# Side-chain swaps in a minibinder against a TY-Chap domain protein

The target was the TY-Chap central domain-containing protein from Cyanobacteriota.

Target sequence: MEFKTPGQEAVYHRILPWMHELFGEALVVFEDEPLFIVNLGSAVASTRVVPWHDYETLITTRAYVVTAIDLTPELSYYLLRENNGIYFGRFAYDSEDDIVFEHSLVGETCDRLDLNHSVATVIRIADSYDDEIVARWGGQRALDRWAS

Starting minibinder: NIRKKIQALGVKLIDEYLKAKGLPPLSLFLKRVIASIMIDVGVFEDGKVNEEKFNKFQDDLMK

Computed backbone of the complex, before any changes:
């Protein structure tokens, strides 16, 4: 694997054993990308180790909560109000018409506890919110894995 | 709206990969998610797939 910065390399190798310990068989590790996928069947999240600024590193975790959904004013208000009550991360609407939930850490200061809370929260929120959002506003959710 | 077109291409390529490998199909949700991740990590450059990166990514994912 080629890294873009020494910081990216250091952070990736530091969190790799923690990701294995935390997620076990749910973890997908890539040979050539500083990327992890956590697939718990009911939710799918990606964790990327990316260069940030000139010399820093982000650990960014994103779950796709619902895909192919139209954003309405009512859905927007719902997501904004839920964001107000969530400690780690926030909902967003991306350019592919997906509702995502994302949280980022400064890689250089991240410990195992920080990583666990960051990744676990993203997965938990995606799993907790997908059914209600689909029921009220539509879209596609993780329940259609492997069999659709 | 170039990203949507590239995501749709990614979904099609995932279907072709699964069929060629004799693997079961994936849900539309998972294909869209995987395609979006592939876009973010640079599997698609200038709107075109890097076939080597695509195949390597898919092989690692489906291990």

Nothing was measured at the bench: all structures were predicted, and each effect was judged by how the model scored the interface.

## 1. Q7R and L23Y

The binder swaps Q7R and L23Y had a large positive predicted effect. In helix 1, Q7 had only grazed target E96 and D98, whereas R7 formed salt bridges with both and hydrogen-bonded to the E96 backbone. Binder loop position 23 made no lasting contact before or after. The long, cationic arginine was therefore the likelier cause, although it was not tested alone. This design became the reference, the running best on which further swaps were made.

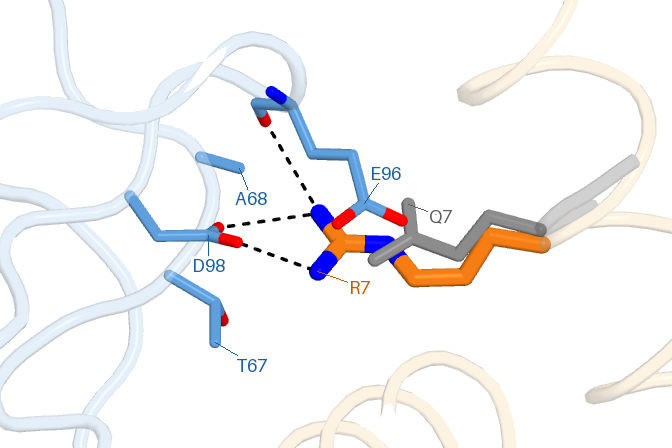
Q7R near target T67, A68, E96 and D98, with the old side chain gray, the new one orange and target residues blue. Each close-up shows one of several predicted models, with close polar atoms joined by dashes; a bond that most other predictions lack is treated as absent in the text.

## 2. R3E and S27E

With R3E and S27E, predicted affinity decreased sharply. Binder R3, in helix 1, had formed a salt bridge with target E96, which E3 hardly reached. In the binder's loop, E27 gained hydrogen bonds to the backbone of target D144 and R145. Placing a carboxylate beside the acidic E96 may have outweighed that gain. Neither swap was kept.

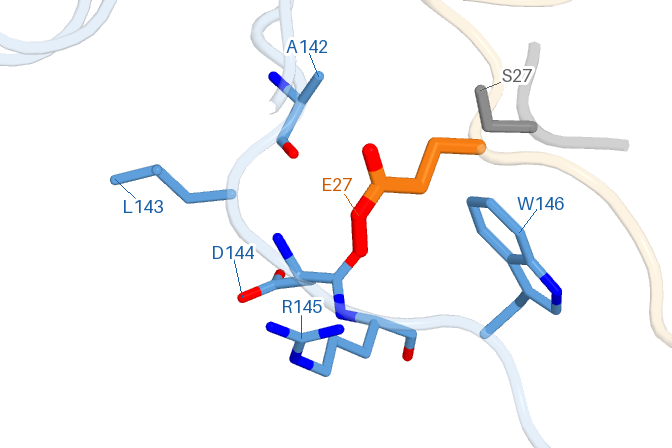
S27E beside target A142, L143, D144, R145 and W146.

## 3. R3M, L26I, F29L and L30V

Combining R3M, L26I, F29L and L30V gave a far poorer predicted binder, which could not be placed reliably on the target. In the reference, F29 of helix 2 lay against target Y64, T67 and Q140 to A142, while binder L26 and L30 made little contact. Leucine may have underfilled the aromatic site, but the charge at position 3 was removed too. The reference stood.

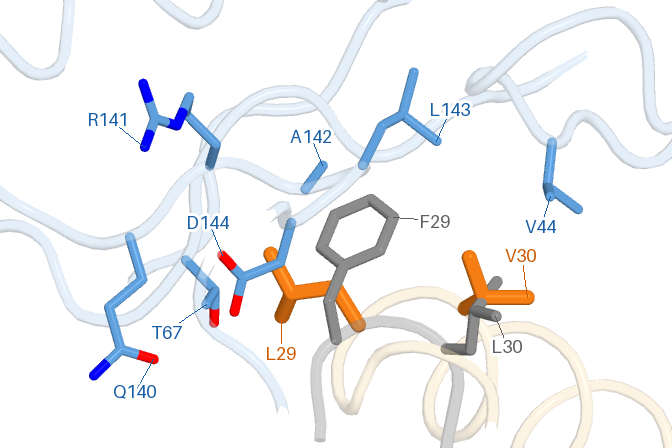
F29L and L30V with target V44, T67 and Q140 to D144.

## 4. I6E, P24K, I39V and D60T

The set I6E, P24K, I39V and D60T was predicted to destabilize the complex greatly and was discarded. Of the original residues, only D60 in helix 3 was well engaged, resting on target F30 and hydrogen-bonding to the E31 backbone. No trustworthy binding mode emerged, so losing that bond could not be distinguished from disturbing the binder's own fold.

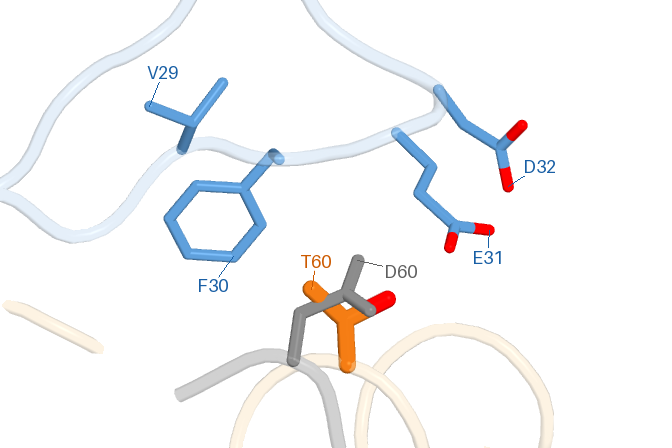
D60T beside target V29, F30, E31 and D32.

## 5. F29E, L30E, R32L and S36E

A variant carrying F29E, L30E, R32L and S36E was far inferior by the score. Binder F29, R32 and S36 had together covered target Y64 and T67, and the variant's placement was uncertain. Adding acids while removing a ring and a positive charge probably made helix 2 ill suited to a partly hydrophobic surface bordered by carboxylates. The reference was retained.

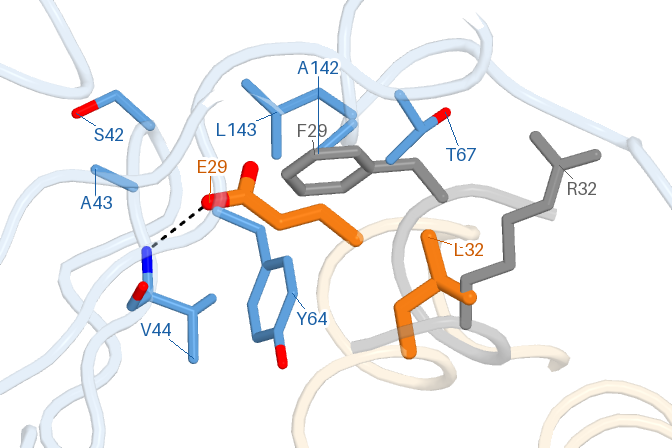
F29E and R32L near target V44, Y64, T67 and A142.

## 6. R32L and V33I

Predicted affinity was essentially unchanged by R32L and V33I. Binder L32 still touched target T67 without arginine's hydrogen bond, and the larger I33 reached target I37 and A45 as well as V44 and Y64. The binder shifted, however, and its R7 lost the salt bridge and backbone bond to target E96. Added packing may have balanced lost polar contacts. The swaps were not adopted.

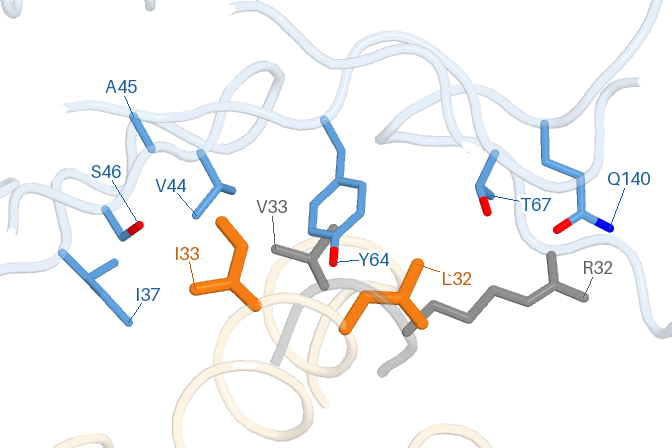
V33I and R32L among target I37, V44, A45, Y64 and T67.

## 7. R3L and V41S

For R3L and V41S, the predicted effect was strongly negative. The swaps removed the charge that paired binder R3 with target E96 and shrank V41, the helix 2 residue that leaned on target E33. Without a dependable model of the new complex, the loss could not be assigned to either, and both were dropped.

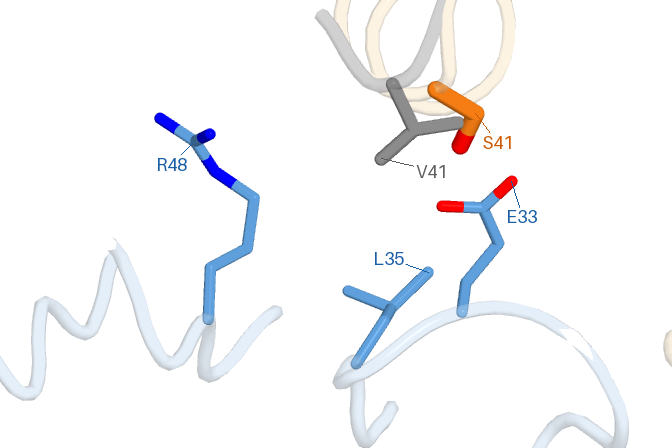
V41S, overlaid on the earlier design's pose, with target E33, L35 and R48.

## 8. I37Y and I39K

Introducing I37Y and I39K decreased predicted affinity steeply and left the binding geometry unresolved. Binder I37, in helix 2, had sat on the target's strand residues L35, I37 and S46, whereas binder I39 only brushed target E96. Tyrosine was plausibly too bulky or polar for that site, though the lysine may have contributed. The reference remained.

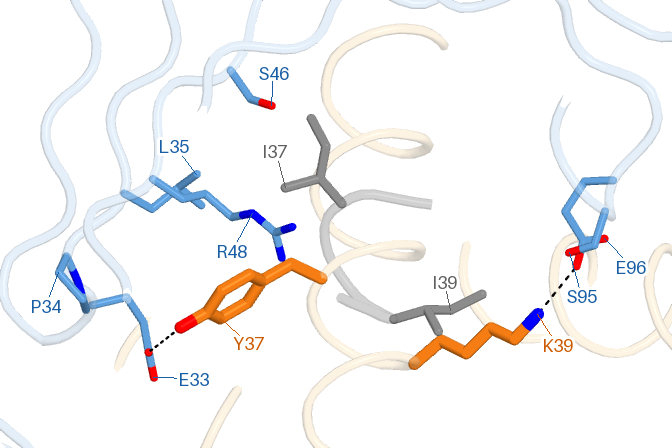
I37Y and I39K near target L35, S46, R48 and E96.

## 9. R7K, L28Q, F57W and D60R

This round combined R7K, L28Q, F57W and D60R, yielding a much poorer predicted binder that was set aside. Its position on the target was unclear. Lysine may not have reproduced the bonds from binder R7 to target E96 and D98, and larger residues at 57 and 60 may have crowded target F30. Binder L28 had made no persistent contact.

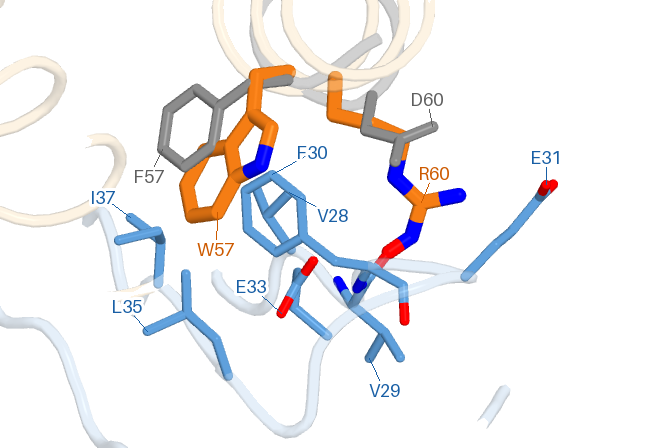
D60R and F57W with target F30, E31, E33 and L35.

## 10. R32Q and F57Y

Together, R32Q and F57Y were predicted to destabilize the complex. Binder Q32 preserved the hydrogen bond to target T67. In helix 3, Y57 stayed on target F30 but exchanged packing against L35 for a hydrogen bond to E33. This suggested that the nonpolar contact was worth more, although the lost charge at 32 could also have mattered. Neither swap was carried forward.

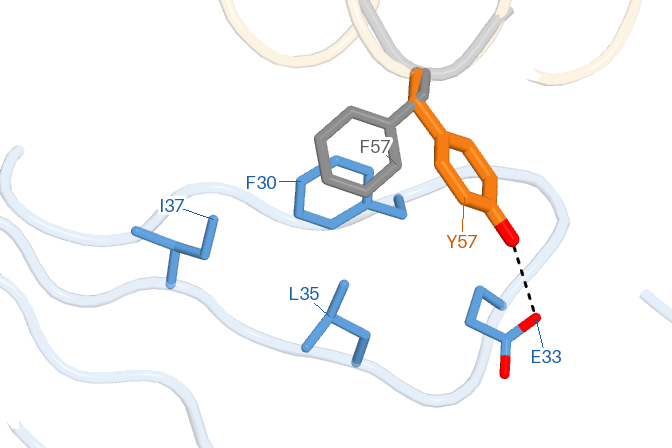
F57Y beside target F30, E33, L35 and I37.

## 11. I2L, L26F, F29W and Q58M

Combining I2L, L26F, F29W and Q58M gave a better predicted binder. Of these positions, only 29 engaged the target consistently. Tryptophan kept phenylalanine's contacts with target T67 and Q140 to A142, added V44, and traded packing on Y64 for a hydrogen bond to its backbone. The broader indole ring and its NH donor offered a likely explanation, though the swap was not isolated. All four swaps entered the new reference.

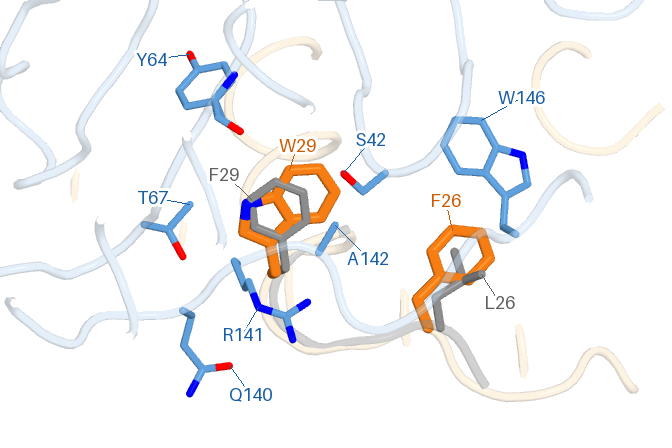
F29W and L26F with target Y64, T67, Q140 to A142 and W146.

## 12. R3F, I39L, K56L and F57R

The predicted effect of R3F, I39L, K56L and F57R was negative. Salt bridges from binder R3 to target E96 and from binder K56 to target E31 disappeared, as did that between binder R7 and E96. The new R57 paired with target E33 but left L35, while position 39 stayed peripheral. Again, a polar link to E33 apparently failed to compensate for the losses, and the reference held.

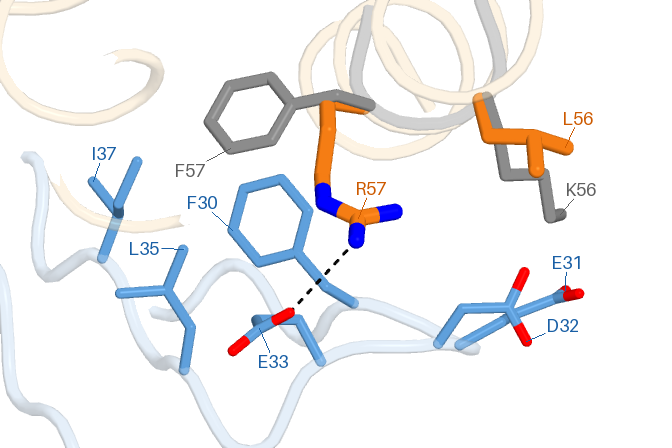
F57R and K56L near target F30 to E33, L35 and I37.

## 13. K4L and I37L

With K4L and I37L, the design was inferior by the score and was not kept. Binder L4, in helix 1, still touched target E96 but lacked lysine's salt bridge to D97. Binder L37 retained target I37 and S46 but lost L35. Either the missing charge or leucine's different branching could have been responsible.

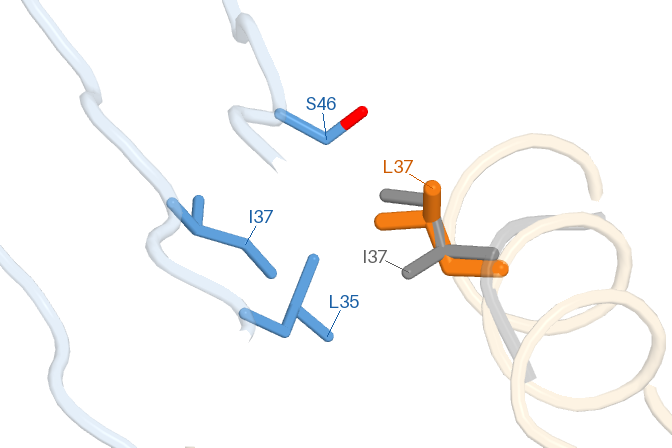
Binder I37L against target L35, I37 and S46.

## 14. R3Y and I39N

R3Y and I39N had a roughly neutral predicted effect. Binder Y3 lay against target S95 and E96, giving up the E96 salt bridge but also arginine's proximity to the like-charged target R62. Binder N39 made no regular contact. The salt bridge from position 3 thus appeared dispensable, at least with tyrosine in its place. The reference was unchanged.

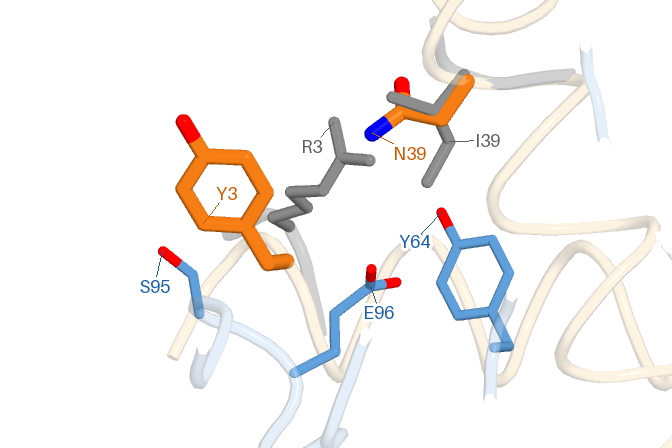
R3Y and I39N with target Y64, S95 and E96.

## 15. R7Q, E16K, W29F and D60T

Predicted affinity decreased greatly after R7Q, E16K, W29F and D60T. Binder Q7 lost the salt bridges to target E96 and D98, while F29 and T60 lacked the hydrogen bonds to the backbone of target Y64 and E31, respectively. Position 16 stayed off the interface. The result was consistent with roles for binder R7, W29 and D60, without separating them. The variant was rejected.

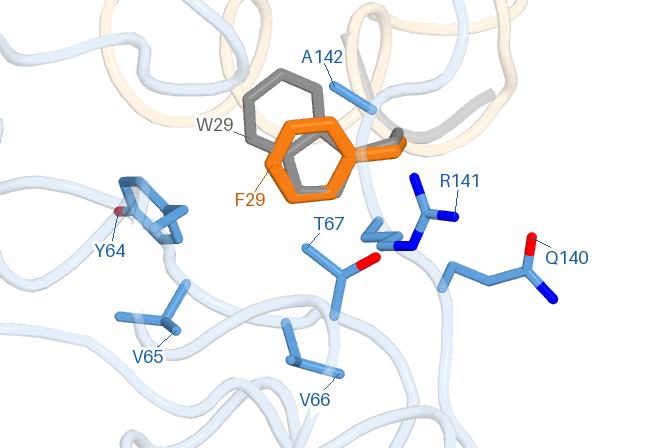
W29F among target Y64 to T67 and Q140 to A142.

## 16. K4A, I34V, F57D and D60L

The swaps K4A, I34V, F57D and D60L produced a poorer predicted binder. Binder A4 lost the salt bridge to target D97, and L60 lost the bond to the target E31 backbone. D57 left target L35 and brought a like charge near D32. New packing of binder V34 on target W146 and of L60 on target V28 seemingly did not offset these changes, so the reference was retained.

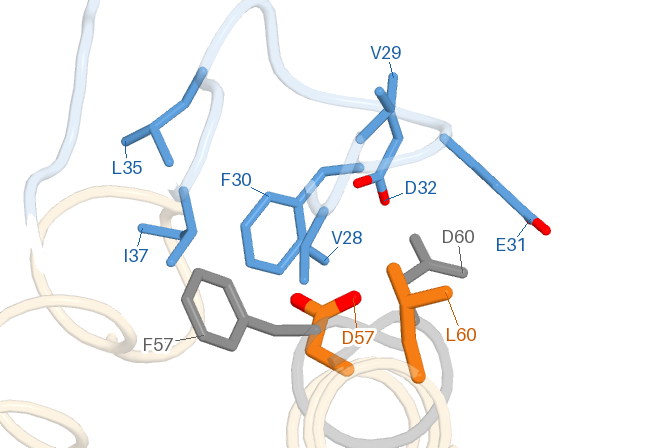
D60L and F57D with target V28 to D32, L35 and I37.

## What the predictions favored

The best design came from round 11 and carried I2L, Q7R, L23Y, L26F, F29W and Q58M. It was a far better predicted binder than the start, with a confidently modelled interface.

Final minibinder: NLRKKIRALGVKLIDEYLKAKGYPPFSLWLKRVIASIMIDVGVFEDGKVNEEKFNKFMDDLMK

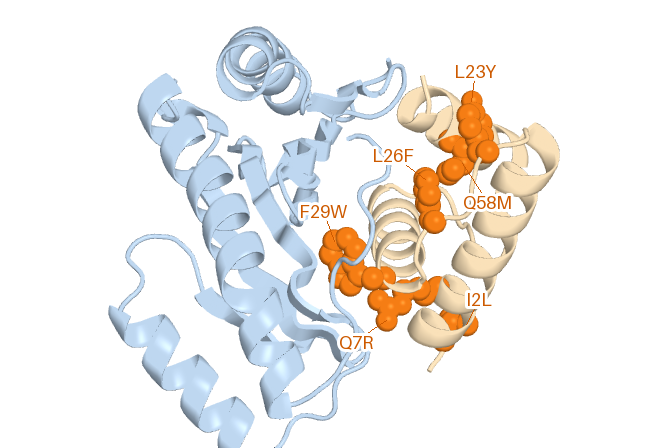
The final complex, with the target pale blue, the binder pale orange and side chains that differ from the start as orange spheres.

In helix 1, the predictions favored cations facing the target's acidic E96 to D98 stretch, especially arginine at 7, supported by lysine at 4. Position 3 tolerated tyrosine. In helix 2, they favored tryptophan at 29, between target V44, T67 and Q140 to A142, and branched nonpolar residues at 33, 37 and 41, with isoleucine at 37 reaching target L35. In helix 3, they favored phenylalanine at 57 against target F30 and L35, with lysine at 56 and aspartate at 60 engaging target E31.

Because swaps always came in groups, the cautions remained inferences. The predictions argued against acids at binder positions 3 and 29, losing the ring at 29, tyrosine at 37, polar or charged residues at 57, and giving up the hydrogen bond from binder D60 to the target backbone.